# Designing a minibinder against Avd

The target was the diversity-generating retroelement protein Avd from Cyanophyceae.

Target sequence: MPITAELPIIQKTYDLIKWYVPILNRLPKHQRFQLGDRMVFGLYELLEGLILARYQRDKLPQLQRLNSKLDVLRYQTRLLLDFDLLSHQRYQYVGQLINGIGTELGGWIRQQKEKPSVRRQTTAARKSGKTPQLTPEF

Starting binder: MTIEELIEELEILAFAIYFTSARLKFLAKNPNASPSEIEKLRRNLKIFIKMFNKVYKEFVKEIKKEEKQ

Predicted structure:
Amino acid sequence: MPITAELPIIQKTYDLIKWYVPILNRLPKHQRFQLGDRMVFGLYELLEGLILARYQRDKLPQLQRLNSKLDVLRYQTRLLLDFDLLSHQRYQYVGQLINGIGTELGGWIRQQKEKPSVRRQTTAARKSGKTPQLTPEF
Amino acid sequence: MTIEELIEELEILAFAIYFTSARLKFLAKNPNASPSEIEKLRRNLKIFIKMFNKVYKEFVKEIKKEEKQ
């Protein structure tokens, strides 16, 4: 599989981590333990999940789970703004980065839904009462 | 891929290897850790290492091509 086909979203996520994690690690101690560390862990899980999706035959459940994690990140980022822990400028910038990743992820999800063999296999698995996403592998 | 792109990919995979290893270390200290969760992380780590090695071989090939200039 060409690495470059999936690399832009993986590179964007890595770039987000390089920018965001130092900011999160410098939050006040109480906010670090309750919010910052959760966000850092979520960012790492996002990157890991995107890399692993390259190896999964049925990528759709993983990609949809990652899309939900990205939404959680949006809410957590909003909380930082609301707590005056993130400037409006940084909030707008990180929003642009998150939206760029979201656009790429949405496109990848759409691509997987349009594959006949993946779509048929996923539907059959869900109808058998064993949905691959009832127990997230992460 | 350019040499710079290959270096970026190596760095990304190195982070994935590090974070998977760190999660395994954390679970080894947790008496409630699921053996199946640990095994999943071990498999993921193997995948990341395999990907790293493939990219590294490509990186070496590109370096040698530039040395012949």
């Amino acid at each position: 599989m060409p690495i470059t086909a999936e690399l832009p979203i993986i590179q964007k996520t890595y770039d987000l981590i390089k920018w965001y994690v130092p900011i999160l690690n410098r939050l006040p101690k109480h906010q670090r333990f309750q919010l910052g560390d959760r966000m850092v862990f979520g960012l790492y899980e996002l990157l890991e999940g995107l890399i692993l999706a390259r190896y999964q035959r049925d990528k759709l459940p993983q990609l949809q789970r990652l899309n939900s994690k990205l939404d959680v990140l949006r809410y957590q980022t909003r909380l930082l703004l609301d707590f005056d822990l993130l400037s409006h400028q940084r909030y707008q910038y990180v929003g642009q980065l998150i939206n760029g990743i979201g656009t790429e992820l949405g496109g990848w999800i759409r691509q997987q839904k349009e594959k006949p063999s993946v779509r048929r296999q996923t539907t059959a698995a869900r109808k058998s009462g064993k949905t691959p996403q009832l127990t997230p592998e992460f | 891929m350019t040499i710079e792109e290959l270096i970026e990919e190596l760095e990304i995979l190195a982070f994935a290897i590090y974070f998977t290893s760190a999660r395994l270390k954390f679970l080894a200290k947790n008496p409630n850790a699921s053996p199946s969760e640990i095994e999943k992380l071990r498999r993921n780590l193997k995948i990341f290492i395999k990907m790293f090695n493939k990219v590294y071989k490509e990186f070496v090939k590109e370096i040698k091509k530039e040395e012949k200039q």

All structures and outcomes here are predictions from a structural model, and none was verified by measurement.

## The binder's two helices

The first candidate combined F19W in helix 1 with M51E in helix 2. The starting binder had no reliable placement on the target, so neither original residue had known partners. Introducing the pair gave no appreciable shift in predicted binding, and the placement stayed uncertain.

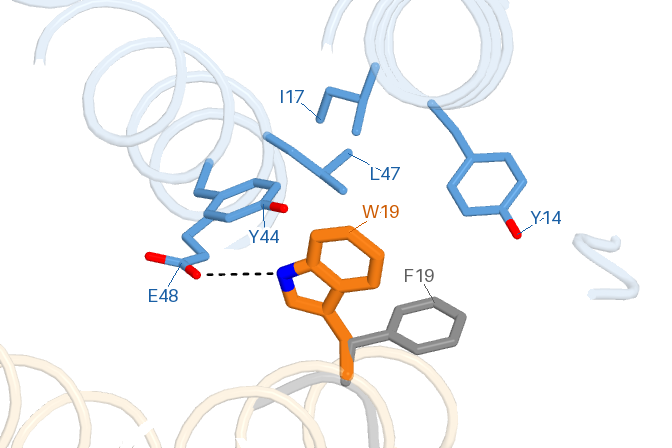
F19W (old side chain gray, new orange) is shown near target Tyr44, Leu47 and Glu48 (blue), with the old binder overlaid on the new pose. These views use one predicted model apiece and draw its polar contacts as dashes; the text counts only contacts that most of the models share.

The next candidate put L13M, R23N and F48Y into the starting design, again at positions without assignable contacts. With these, engagement with the target would likely be about the same. The model still could not settle on a pose.

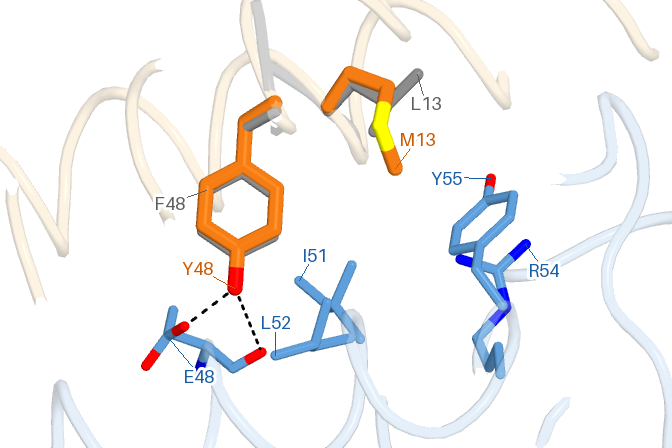
F48Y and L13M are shown near target Ile51, Leu52 and Tyr55, with the old binder overlaid.

I47L and M51L substituted leucine for two nonpolar helix 2 residues with no established partners. Predicted binding under this pair was essentially unchanged, and no dependable interface emerged.

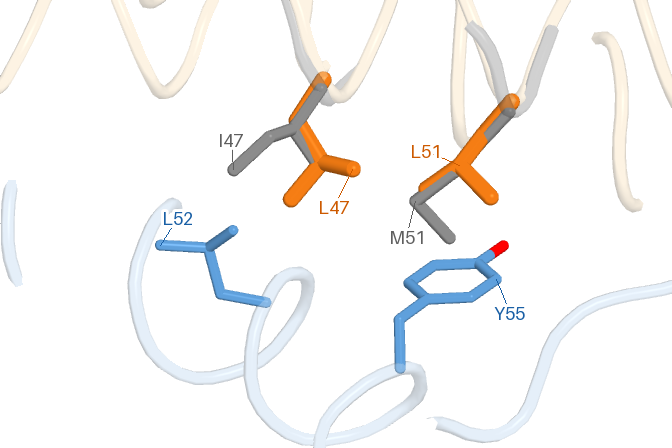
M51L and I47L are shown near target Leu52 and Tyr55, with the old binder overlaid.

N44A removed the amide of binder Asn44, whose contacts were likewise unknown. Introducing it brought a decline in predicted binding. With neither version reliably placed, contacts could not explain why, and the starting design remained the running best.

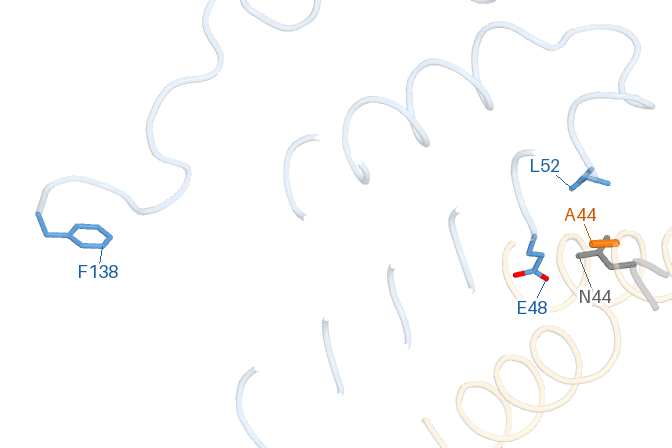
N44A is shown near target Glu48 and Leu52.

## Along helix 1

I12L exchanged binder Ile12, which had no defined partners, for its isomer. With this mutation, engagement would likely be greatly enhanced. The binder now took a definite pose, with Leu12 against target Ile10 and Ile51. Leucine branches farther from the backbone and suits helices better than isoleucine, which may have let it settle into this nonpolar patch. The candidate became the running best.

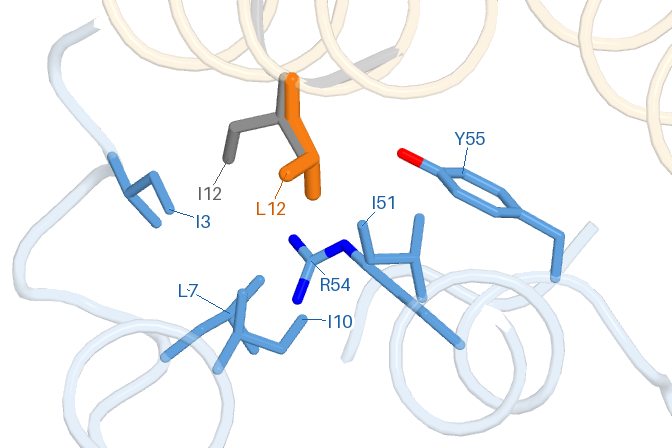
I12L is shown near target Ile10, Ile51 and Arg54, with the old binder overlaid.

S21G and F52Y changed two binder residues that made no consistent contact with the target. Predicted binding under the pair was improved, and both were carried forward. Neither new residue made steady contact either, so the interface did not explain the gain.

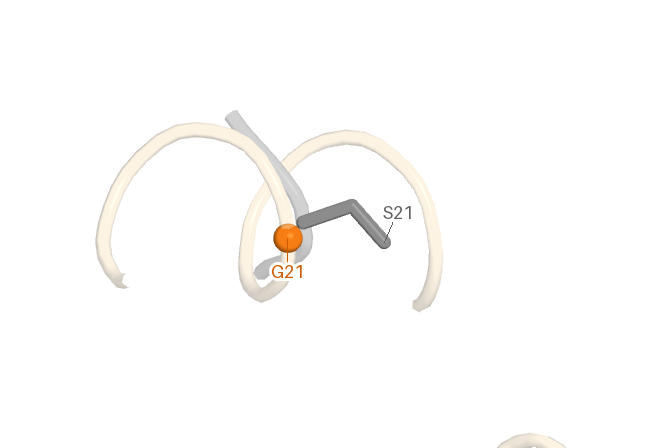
S21G is shown, with no target residue close enough to draw.

E9A, L13E and E37R came together. Binder Glu9 had formed a salt bridge with target Arg54, and had hydrogen-bonded to and rested on target Tyr55. Binder Leu13 also lay against that ring, while binder Glu37 touched target Phe41, close to the like charge of target Glu45. Introducing the three caused a steep decline in predicted binding, and the pose became unreliable. Losing the acid or putting charge in place of leucine could each be responsible, though no mutation was isolated.

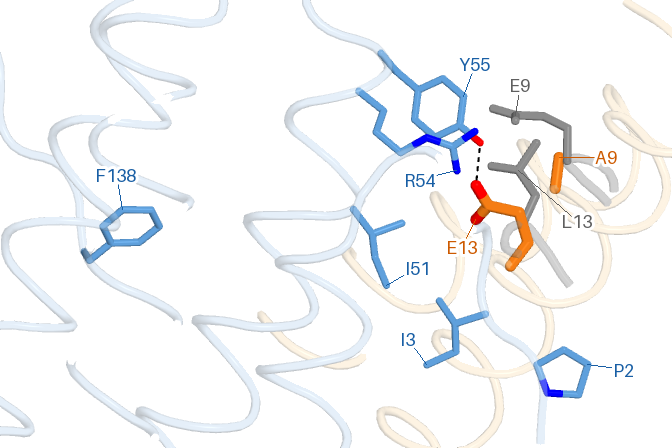
L13E and E9A are shown near target Ile51, Arg54 and Tyr55.

F19L replaced the ring of binder Phe19, which lay against target Tyr44 and Leu47. With it, engagement would likely be impaired. Leu19 kept those partners and added target Glu48. Elsewhere, binder Phe26 and Leu27 took over from Glu37 at target Phe41, and binder Leu12 lost target Ile10. The smaller side chain may have seated the helix differently, and it was not kept.

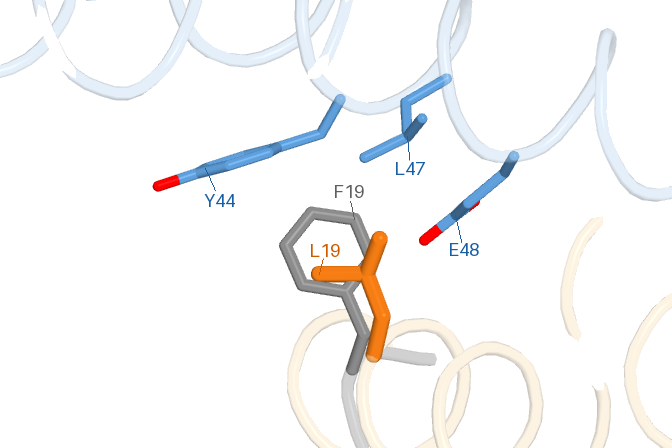
F19L is shown near target Tyr44, Leu47 and Glu48.

## Around target Tyr55

E9D, F26G and V55Y shortened the binder acid that held target Arg54 and Tyr55, and replaced two residues without steady contacts. Predicted binding under this set was improved, making it the running best. Asp9 preserved the glutamate's interactions, Gly26 stayed uninvolved, and the binder's new Tyr55 met the target's Tyr55. The pose shifted, and binder Leu12 lost a contact with target Arg54. Packing between the rings may have helped, but the credit belonged to the set.

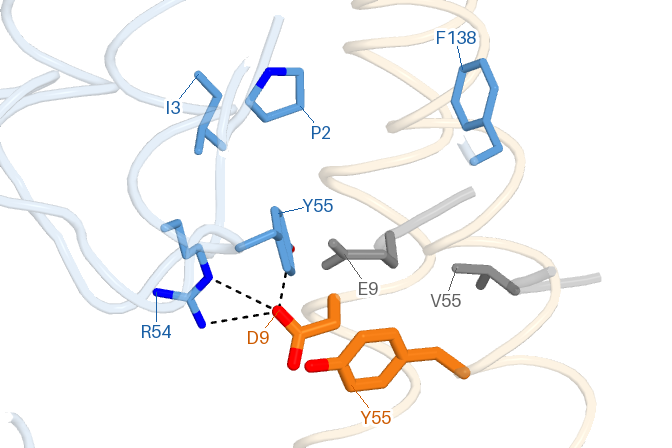
E9D and V55Y are shown near target Arg54 and Tyr55.

D9L, R43S and Y55L replaced the binder's acid at target Arg54 and Tyr55, its uninvolved Arg43, and its ring against target Tyr55. Introducing them produced a large decline in predicted binding, with no trustworthy pose left. Leucine can form neither a salt bridge nor a side-chain hydrogen bond, so losing the acid was a plausible cause, though not a separable one.

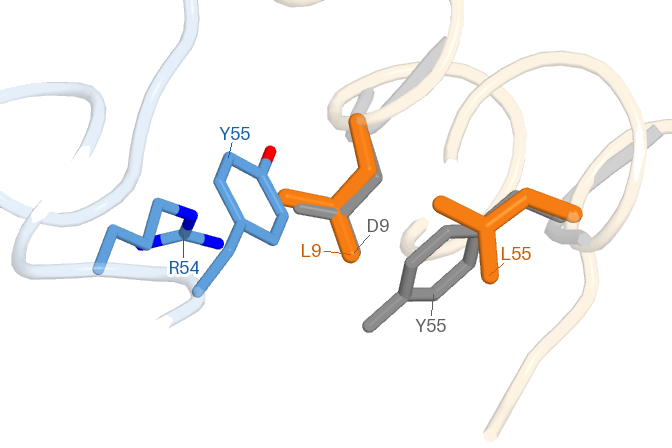
D9L and Y55L are shown near target Arg54 and Tyr55, with the variant laid onto the earlier pose.

A16Q, R43E and Y55W followed. Binder Ala16 had sat against target Ile51, binder Arg43 had no steady partner, and binder Tyr55 touched target Tyr55. With these mutations, engagement would likely be severely impaired. The pose again became uncertain. A long, polar glutamine may not have fitted where alanine did, although the bulkier tryptophan or the charge reversal could also have contributed.

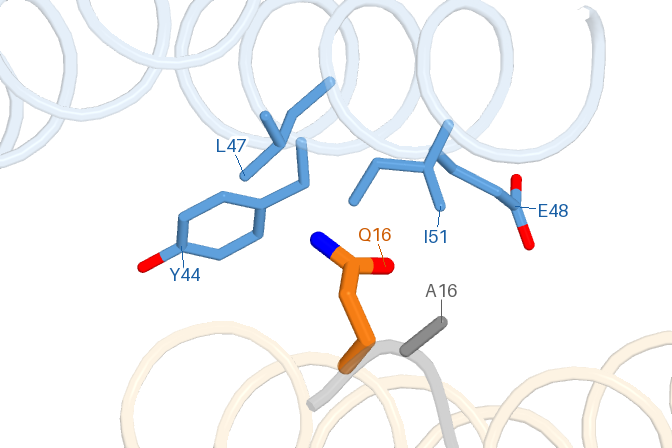
A16Q is shown near target Leu47, Glu48 and Ile51.

## The nonpolar contacts

L12V, L27D and K46L were applied together. Binder Leu12 had touched target Ile10, Ile51 and Tyr55, Leu27 had only grazed target Phe41, and Lys46 had no regular partner. Predicted binding under the set was greatly impaired. Val12 touched only target Leu7, and neither other new residue made steady contact. Valine, like the original isoleucine, branches next to the backbone, suggesting a preference for leucine's shape, though the accompanying mutations left doubt.

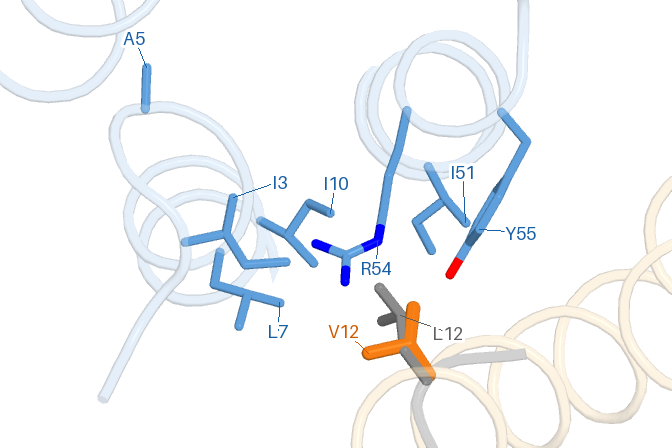
L12V is shown near target Leu7, Ile10 and Ile51.

L27F enlarged the binder leucine that grazed target Phe41. Introducing it gave no real shift in predicted binding. Phe27 did pack against target Phe41, but that contact apparently added little here, and the running best stood.

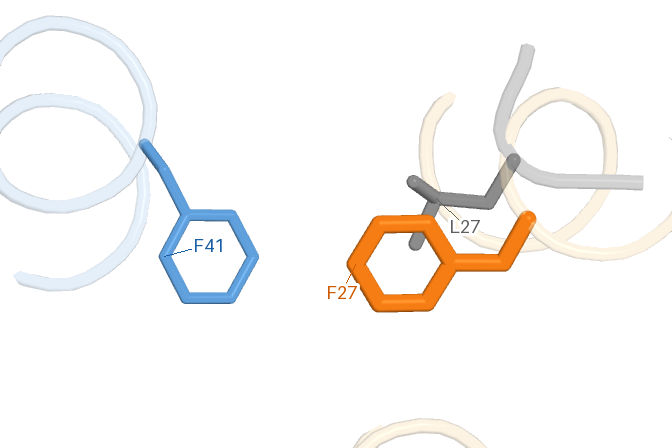
L27F is shown near target Phe41.

I47A trimmed binder Ile47, which rested on target Leu52. With it, engagement would likely be preserved. Ala47 only brushed that leucine, suggesting that bulk here mattered little. The running best kept isoleucine.

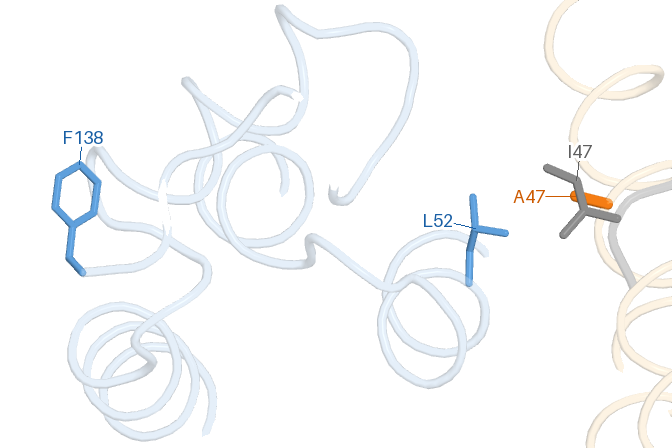
I47A is shown near target Leu52.

F48M replaced the binder ring that spanned target Ile51 and Leu52. Predicted binding under this mutation was impaired. Met48 kept target Leu52, which binder Asn44 now also touched, but lost target Ile51. A flexible chain probably covered this patch less well than a broad ring, so Phe48 stayed.

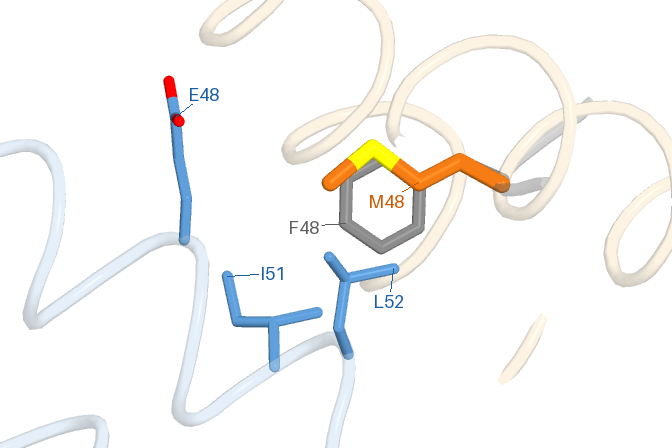
F48M is shown near target Glu48, Ile51 and Leu52.

## The edges of the interface

D9E, S36A and E37I came next. Binder Asp9 had held target Arg54 and Tyr55, Ser36 had no steady partner, and Glu37 lay on target Phe41 near target Glu45. Introducing the three gave an improvement in predicted binding and a new running best.

Glu9 kept the aspartate's interactions, Ala36 stayed uninvolved, and Ile37 packed on target Phe41 without the charge conflict. Binder Arg23 gained a salt bridge to target Glu45, binder Leu12 regained target Arg54, and binder Phe15 reached target Ile3. Binder Lys40 also no longer sat near a like charge. Relief of repulsion was a plausible contributor, though it was not tested alone.

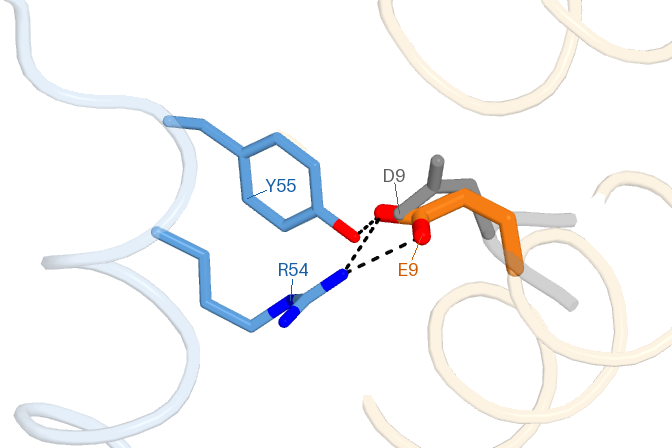
D9E is shown near target Arg54 and Tyr55.

E9D, F19L and L27F were then combined. Binder Glu9 had held target Arg54 and Tyr55, binder Phe19 touched target Tyr44, Leu47 and Glu48, and binder Leu27 now lacked steady contact. With this set, engagement would likely be preserved, so the running best stood. Asp9 and Leu19 kept their predecessors' partners, and Phe27 reached target Phe41. Binder Leu12 traded target Arg54 for Tyr55, and binder Phe15 lost target Ile3. The earlier cost of F19L may have been offset, or may have depended on its surroundings.

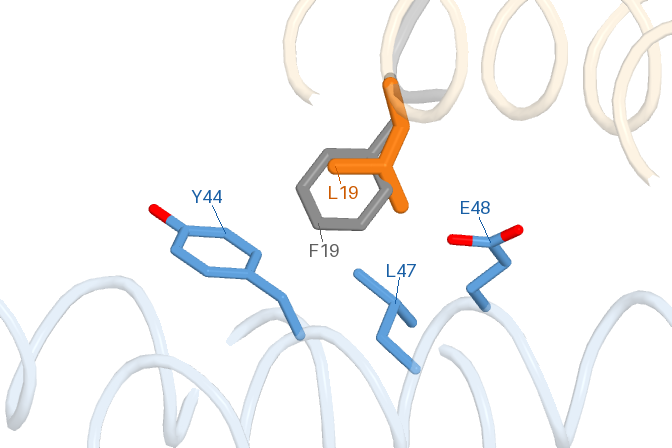
F19L is shown near target Tyr44, Leu47 and Glu48.

L27F and M51A changed the binder's uninvolved Leu27 and its Met51, which lay against target Tyr55. Predicted binding under the pair was improved, and both were kept. Phe27 packed on target Phe41, while Ala51 still touched target Tyr55. L27F alone had been neutral in an earlier design, hinting that the smaller alanine allowed a closer fit, but M51A was never tested alone.

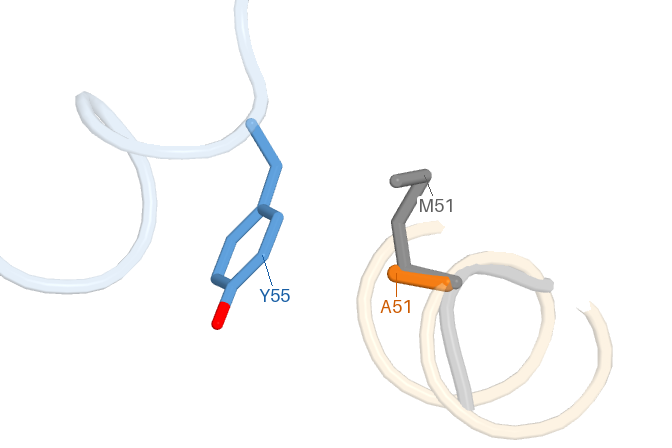
M51A is shown near target Tyr55, with the old binder overlaid.

## What Avd wants from a binder

That last candidate was the best overall, with a confidently modelled interface and far better predicted binding than the start. It carried I12L, S21G, F26G, L27F, S36A, E37I, M51A, F52Y and V55Y.

Final binder: MTIEELIEELELLAFAIYFTGARLKGFAKNPNASPAIIEKLRRNLKIFIKAYNKYYKEFVKEIKKEEKQ

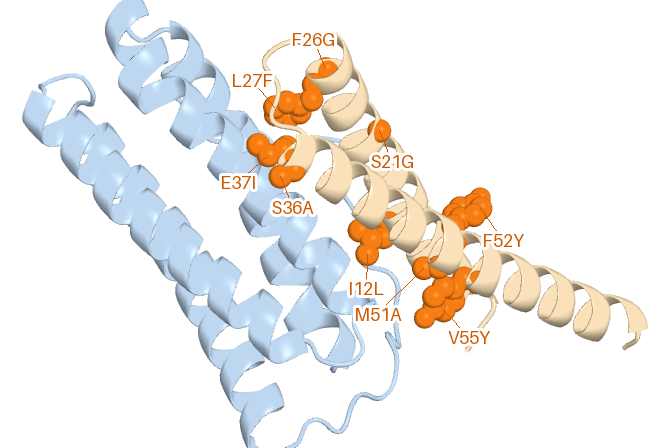
The final complex is shown with the target pale blue, the binder pale orange and the side chains that differ from the start as orange spheres.

The predictions favored a nonpolar core around target Leu47, Ile51 and Leu52. Leucine at binder position 12 had the clearest support, followed by phenylalanine at 48 and, less consistently, at 19. Binder Phe15 and the small Ala16 completed this core, while position 47 tolerated trimming. At the edges, binder Leu13 and Ala51 met target Tyr55, and binder Phe27 and Ile37 met target Phe41.

Around the core, the model favored complementary polar groups. Either acid at binder position 9 paired with target Arg54 and Tyr55. Binder Arg23 formed salt bridges with target Glu45 and Glu48, binder Lys40 paired with target Glu45, and binder Thr20 and Asn44 hydrogen-bonded to target Glu48.

The predictions argued against isoleucine at binder position 12, methionine at 48 and alanine at 44. More tentatively, since these changes came in groups, they disfavored losing the acid at 9, valine at 12, charge at 13, a long polar side chain at 16, and an acid at 37 beside target Glu45.